# A nanobody against a Lactococcus DUF5659 protein

The starting design is a 125-residue nanobody set against the strands of a DUF5659 domain-containing protein from Lactococcus. Every structure and outcome here comes from calculation on modelled interfaces, not from experiment. Residues are numbered sequentially along each chain, without an antibody numbering scheme.

Target: MENLKDKMYFCYSNKQKDFLNQKGIASLFSARHAKTNKLFYVFYQSEELGQALTEFTEKKAEFFKNN

Starting nanobody: QVQLVESGGGLVQAGGSLRLACIASGRTSSILIMAWFRQAPGKEREFVAAINWSGGNTYYGESVKGRFTISRDNAKNTVYLQMNRLKPEDTAVYFCAAITPDDDSGDPNVGRVFWGQGTQVTVSS

In silico complex, binder last:
């Protein structure tokens, strides 16, 4: 798998961050946006991250379909 | 688009102090966060500290909290890492990083990172 080391993913969702952590994908650090004070988590882009994000979207879609 | 030059590395005894500097040039107005990472032989690059370019909030990795301090001088486009109470475990190449929006994607979830060349810090026992 190739790492996209010159690109980052900014995650603004605690739910998504927790899902990524459960998959063994940890953020590099967290910070607050200087203008909005919104907390976000910084990850390296990677194929592993991309696959996990797709899975997150699919599980979210399944949940709403069944409820 | 952003160039980074680190300085200040060297050999220091355990318990000592060292101050790293990183000078940014190029499209520095786009920088959101300046950060320090480090990489020991055979290990992945590890987050050390970060500072918001605007506003000046700071963030630290757990292994360096209370010992390292990140600061900036925006007039000089420079960020510093003051490293106190150094341990042999702090031995690594220290990389400066500039984190910016990714102008090409237009996606607010996507950012770019620009890396410096690294500066060696060696802490002897």
């Amino acid at each position: 798998m190739e790492n996209l080391k010159d690109k980052m993913y900014f995650c603004y969702s605690n739910k998504q961050k927790d899902f990524l952590n459960q998959k063994g994908i940890a953020s590099l650090f967290s910070a607050r946006h200087a203008k909005t004070n919104k907390l976000f988590y910084v990850f390296y882009q990677s194929e592993e991250l991309g696959q996990a994000l797709t899975e997150f979207t699919e599980k979210k879609a399944e949940f709403f379909k069944n409820n | 688009q952003v160039q980074l030059v680190e300085s200040g590395g060297g050999l220091v005894q355990a318990g000592g102090s060292l101050r790293l500097a990183c000078i940014a040039s190029g499209r520095t107005s786009s920088i959101l966060i300046m950060a320090w990472f480090r990489q020991a032989p055979g290990k992945e690059r590890e987050f050390v500290a970060a500072i918001n370019w605007s506003g000046g909030n700071t963030y630290y990795g757990e292994s360096v909290k209370g010992r390292f301090t990140i600061s900036r001088d925006n007039a000089k486009n420079t960020v510093y890492l003051q490293m106190n109470r150094l341990k042999p475990e702090d031995t690594a190449v220290y990389f400066c990083a500039a984190i910016t929006p990714d102008d090409d994607s237009g996606d607010p979830n996507v950012g770019r990172v620009f890396w410096g060349q690294g500066t060696q810090v060696t802490v002897s026992s």

The binder's CDR3 runs alongside the target chain, with Asn109, Gly111 and Val113 forming backbone hydrogen bonds to target Phe10, Met8 and Asp6. Binder Ile33, Phe37, Phe47, Ala50 and Ile99 gather around target Phe29, while Asn52 and Tyr59 of CDR2 hydrogen-bond to the backbone of target Arg32. Each mutant is made from, and compared with, the parent sequence, meaning the best design so far.

## The CDR3 backbone pairing

Mutating asparagine 109 to proline is computed to be unfavorable. The backbone pairing with target Phe10 survives, but the side-chain hydrogen bond to that residue and the contact with target Tyr9 disappear. Proline has no polar group to replace the asparagine amide, which may explain the cost.

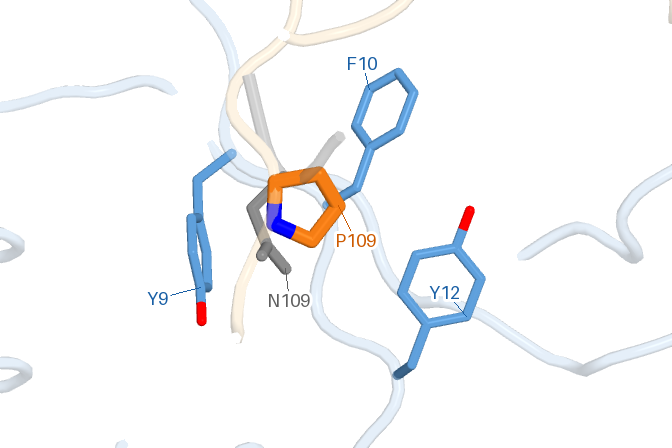
Asparagine 109 to proline beside target Tyr9, Phe10 and Tyr12, with the old side chain gray, the new one orange and target residues blue. Only one of the repeated predictions is pictured each time, with dashes for its possible hydrogen bonds; the discussion ignores those that don't recur across predictions.

Changing asparagine 109 to valine together with valine 113 to leucine greatly reduces predicted binding. Both positions pair with the target backbone in the parent, but the mutant cannot be placed reliably, so its contacts offer no explanation.

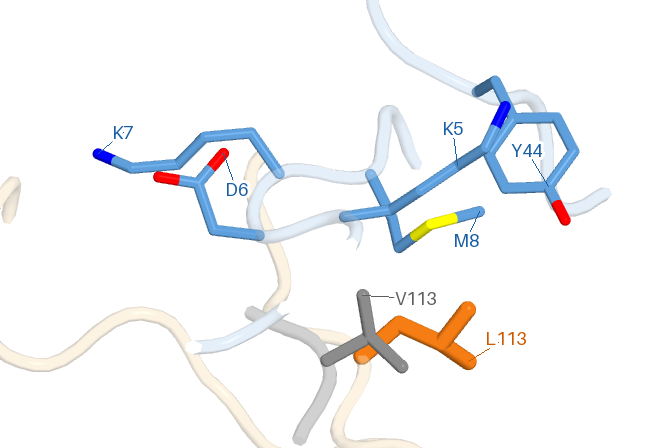
Valine 113 to leucine, with target Lys5 through Met8 and Tyr44.

## The face around target Phe29

The mutation of alanine 50 to valine scores below the parent. This CDR2 residue still touches target Phe29, but binder Ile99 loses that ring and binder Tyr59 loses its bond to target Arg32. Despite some new CDR3 contacts, the added bulk seems to unsettle an already filled site.

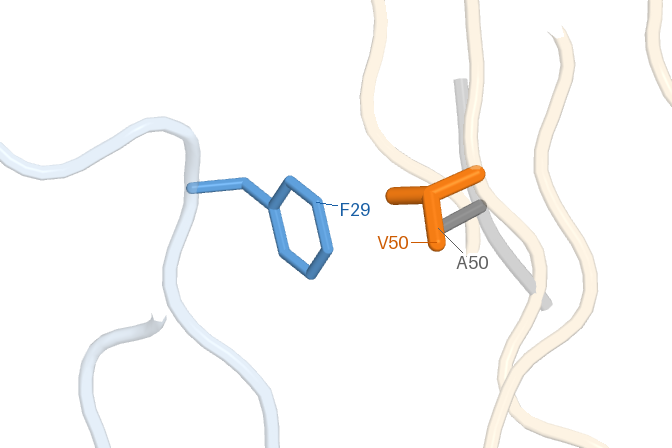
Alanine 50 to valine, with target Phe29.

Combining isoleucine 33 to tryptophan, alanine 50 to leucine and tyrosine 59 to isoleucine is disfavored by the calculation. In CDR1, Trp33 gives up the isoleucine's contacts with target Phe29 and Phe40. Ile59 keeps target Ala31 but cannot hydrogen-bond to Arg32. Leu50 stays against Phe29, and binder Ile99 again loses it. Any of these changes could contribute.

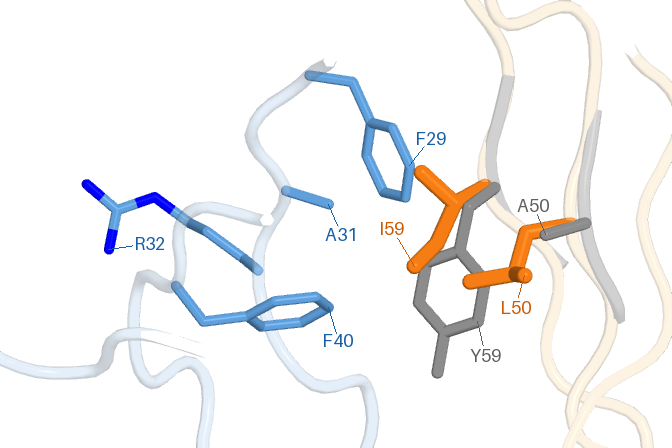
Tyrosine 59 to isoleucine and alanine 50 to leucine near target Phe29, Ala31, Arg32 and Phe40, with the old binder laid onto the new pose.

## The CDR3 flank and CDR2

With valine 110 to threonine and arginine 112 to tyrosine, predicted binding is improved. Position 110 remains peripheral, while Tyr112 lies against target Lys5 as well as Lys7. Nearby, binder Phe114 reaches Lys5 and Trp115 pairs with the backbone of target Leu4, although binder Asp102 loses its salt bridge to Lys7. An uncharged ring may suit the lysines' hydrocarbon stems, but the two mutations cannot be separated. This mutant becomes the parent sequence.

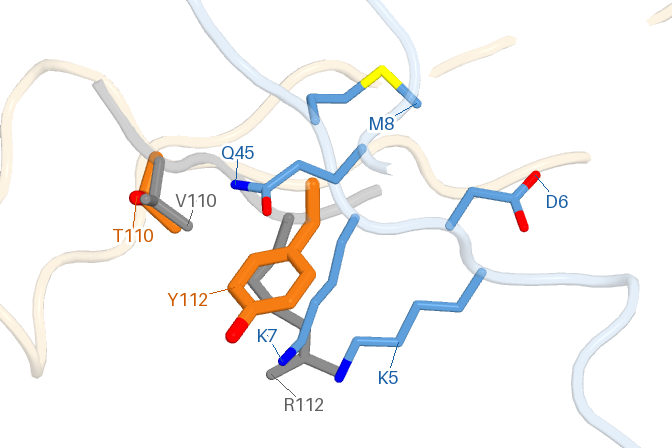
Arginine 112 to tyrosine and valine 110 to threonine, with target Lys5 through Met8 and Gln45.

Shortening tyrosine 59 to alanine is computed to be unfavorable. The tyrosine covers target Ala31 and bonds to the Arg32 backbone, whereas alanine merely grazes Ser30. The site appears to reward a long ring with a polar tip.

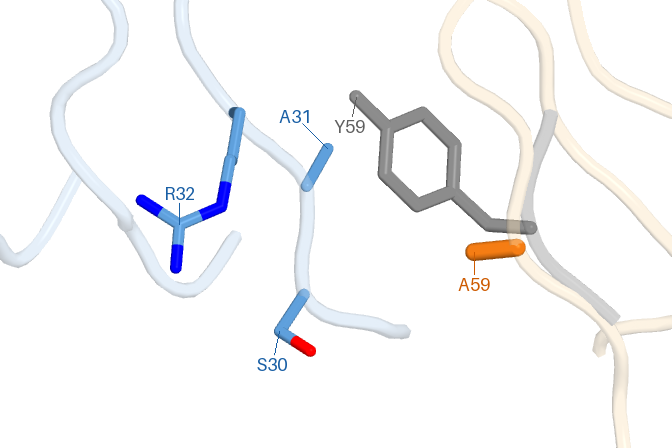
Tyrosine 59 to alanine, with target Ser30, Ala31 and Arg32.

A mutant carrying asparagine 52 to tyrosine, isoleucine 99 to valine and phenylalanine 114 to leucine scores far below the parent. Tyr52 keeps the bond to target Arg32, adds one to His33 and spreads from Ala31 to Ala34. Val99 and Leu114 retain their predecessors' partners. Binder Val113 and Trp115 lose packing against target Asp6 and Tyr44, but the contacts do not readily account for so large a drop.

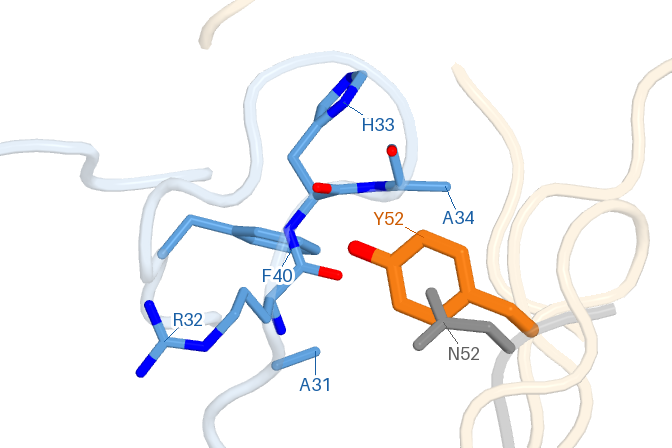
Asparagine 52 to tyrosine, with target Ala31 through Ala34 and Phe40.

Tyrosine 59 to phenylalanine, paired with valine 113 to isoleucine, is strongly disfavored. Lacking the hydroxyl, Phe59 no longer bonds to target Arg32. The whole binder shifts: position 113 pairs with target Glu2 instead of Asp6, and binder Phe37 and Ile99 leave target Phe29.

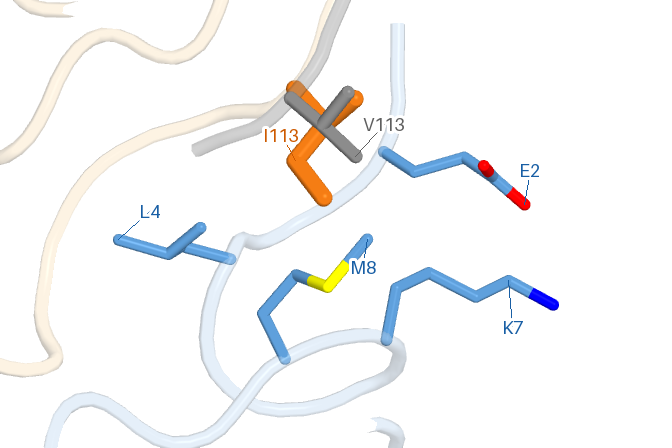
Valine 113 to isoleucine near target Glu2, Leu4, Lys7 and Met8, with the old binder laid onto the new pose.

## The CDR3 loop and its neighbors

Mutating threonine 100 to proline sharply reduces predicted binding. Either residue only brushes target Phe10, yet binder Phe37, Pro108 and Tyr112 lose their links to target Phe29, Tyr12 and Lys5, respectively. Proline restricts the backbone and removes its amide hydrogen, so it may act by reshaping the loop.

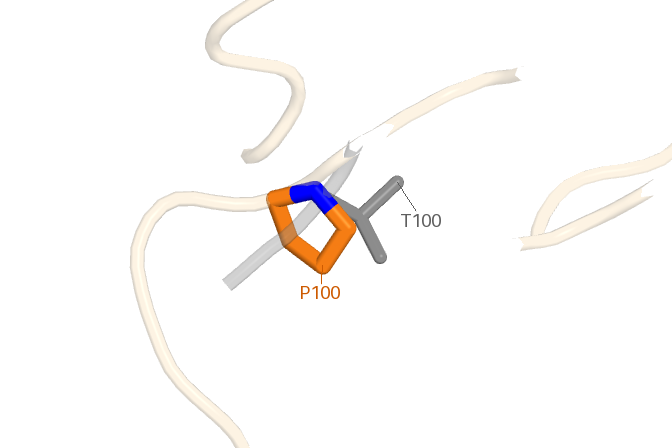
Threonine 100 to proline, with no target residue close enough to be drawn.

The combination of isoleucine 99 to phenylalanine, proline 108 to isoleucine and glycine 111 to methionine scores below the parent. Phe99 adds contact with target Met8, and Met111 with Phe10. However, position 108 loses its backbone bond to target Tyr12, and binder Ile33 leaves Phe29. The larger side chains may compete for occupied space.

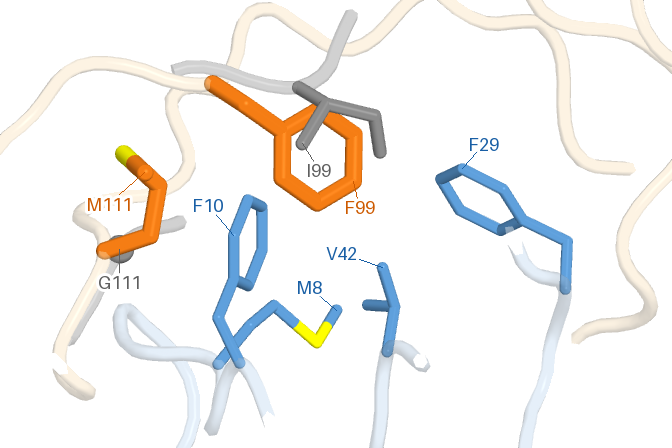
Isoleucine 99 to phenylalanine and glycine 111 to methionine, with target Met8, Phe10, Phe29 and Val42.

With aspartate 103 to glutamate, threonine 110 to glutamate and tyrosine 112 to arginine, predicted binding is essentially unchanged. Positions 103 and 110 still make little or no contact. Arg112 keeps target Lys7 and trades Lys5 packing for a bond to the Asp6 backbone. Tyrosine is thus not the only workable residue here, though the parent is retained.

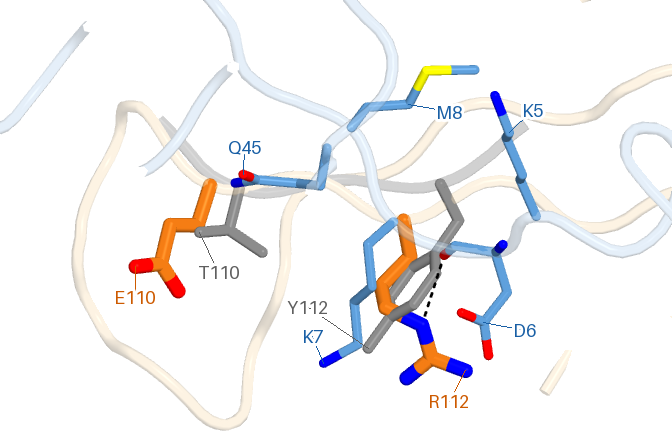
Tyrosine 112 to arginine and threonine 110 to glutamate, with target Lys5 through Met8 and Gln45.

Introducing proline 108 to methionine, asparagine 109 to methionine and tyrosine 112 to phenylalanine is computed to be highly unfavorable. The backbone bonds at 108 and 109 persist, and Phe112 still meets target Lys5 and Lys7. Met109 touches target Tyr9 and Tyr12 but lacks the side-chain bond to Phe10. That loss and the removal of proline's rigidity are both possible causes.

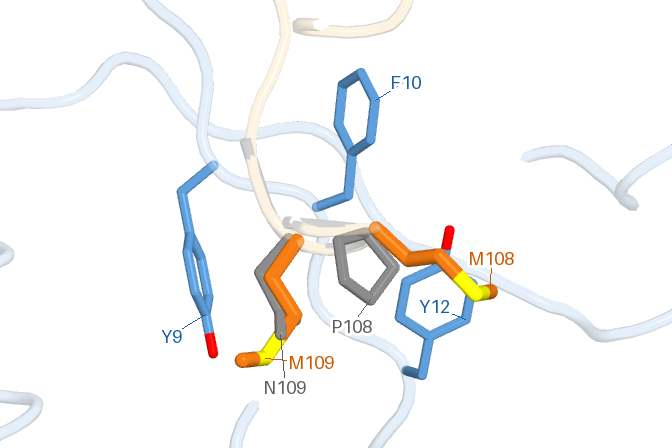
Asparagine 109 and proline 108, each to methionine, with target Tyr9, Phe10 and Tyr12.

The calculation disfavors tyrosine 59 to lysine with proline 101 to serine. Lys59 hydrogen-bonds to target Ser30, abandoning Ala31 and Arg32, while position 101 stays at the margin. The new polar contacts may be a poor exchange for the tyrosine's fit.

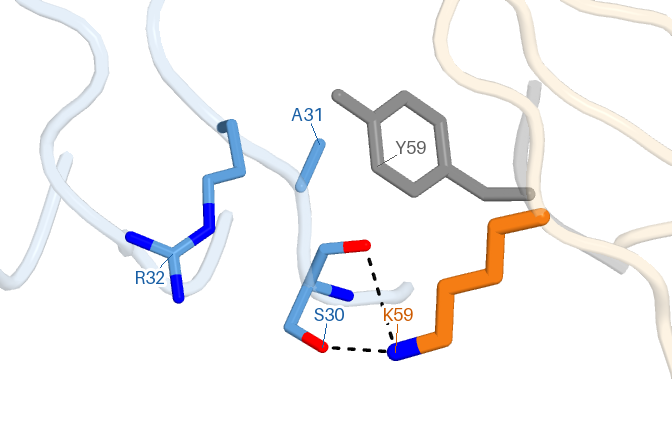
Tyrosine 59 to lysine, with target Ser30, Ala31 and Arg32.

## Side chains along the strand and in CDR1

Changing tyrosine 112 to glutamate reduces predicted binding. Glu112 forms a salt bridge with target Lys7 but loses Lys5. An exposed ion pair competes with water, and may offer less than the broader surface of tyrosine or arginine.

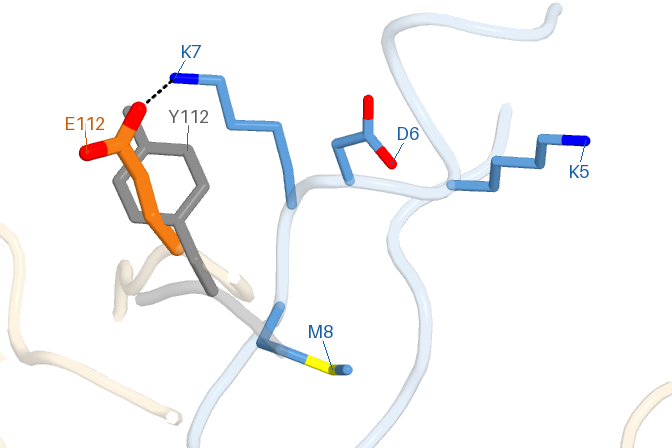
Tyrosine 112 to glutamate, with target Lys5 through Met8.

On its own, valine 113 to isoleucine scores above the parent. The backbone bond to target Asp6 and the packing against Asp6 and Met8 are preserved. Isoleucine keeps valine's strand-friendly branching, and its extra carbon plausibly fills the site better. The earlier shifted pose therefore points to Phe59, or to the two mutations together. Ile113 joins the parent sequence.

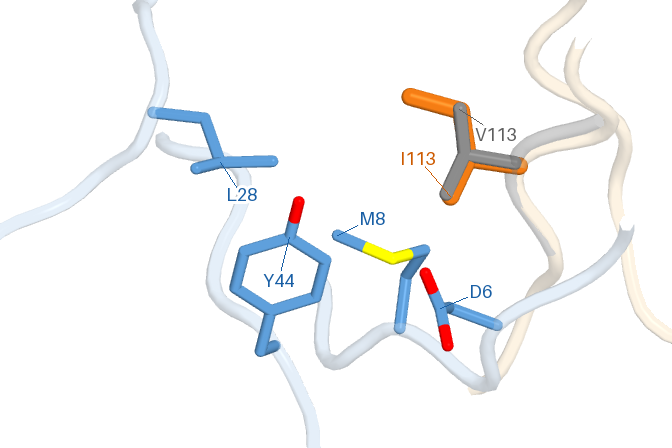
Valine 113 to isoleucine, with target Asp6, Met8, Leu28 and Tyr44.

Asparagine 109 to aspartate with glycine 111 to proline scores far below the parent. Asp109 cannot donate the side-chain bond to target Phe10 and also loses Tyr9. Pro111 keeps a backbone bond to target Met8 and adds packing, but binder Pro108 loses its bond to target Tyr12. Either the new charge or the constrained backbone could be responsible.

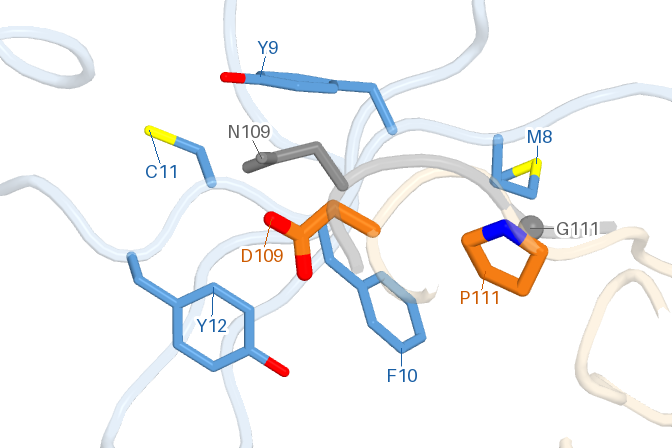
Asparagine 109 to aspartate and glycine 111 to proline, with target Met8 through Tyr12.

Together, isoleucine 33 to leucine, proline 101 to alanine and aspartate 107 to tyrosine are favored by the calculation. Leu33 adds target Ala31 to Phe29 and Phe40, while Ala101 remains peripheral. Where aspartate had no steady partner, Tyr107 lies against target Tyr12 and Lys38. Binder Ser105 and Gly106 gain backbone bonds to target His33 and Thr36. This wider footprint may outweigh the loss of Asn109's side-chain bond and Tyr9 contact, and of Tyr112's contact with Lys5. No mutation can be credited alone, and all three are carried forward.

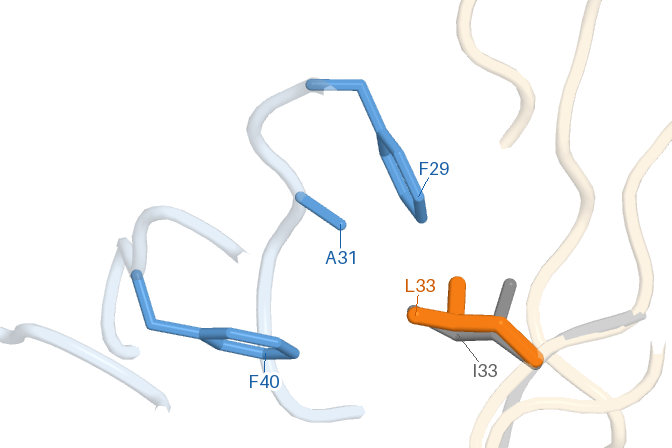
Isoleucine 33 to leucine, with target Phe29, Ala31 and Phe40.

## What the target wants from a binder

That mutant is the best overall, with a confidently modelled interface and predicted binding far above the start. It differs by Leu33, Ala101, Tyr107, Thr110, Tyr112 and Ile113.

Final nanobody: QVQLVESGGGLVQAGGSLRLACIASGRTSSILLMAWFRQAPGKEREFVAAINWSGGNTYYGESVKGRFTISRDNAKNTVYLQMNRLKPEDTAVYFCAAITADDDSGYPNTGYIFWGQGTQVTVSS

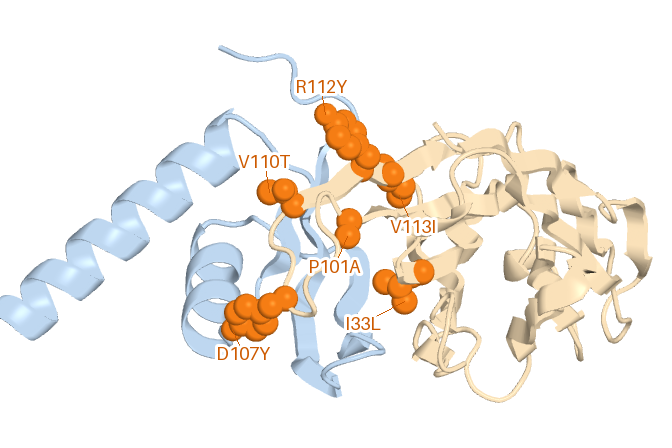
The final complex, with the target pale blue, the binder pale orange and the side chains that differ from the start as orange spheres.

The predictions favor a CDR3 whose residues 109, 111 and 113 pair with the backbone of target Phe10, Met8 and Asp6. Asparagine and glycine fare best at the first two positions, and isoleucine at the third. Around target Phe29, they favor a snug hydrophobic cluster of binder Leu33, Phe37, Phe47, Ile99 and a small Ala50. Binder Tyr59 supplies a ring for target Ala31 and a hydroxyl for the Arg32 backbone, alongside binder Asn52. Tyrosines at 107 and 112 suit the target's Tyr12 and lysine side chains, though both arrived with other mutations.

The calculations argue against extra bulk at 50, proline at 100 or 109, glutamate at 112 and replacing Tyr59. Added contacts often accompany poorer predicted binding when existing ones are lost.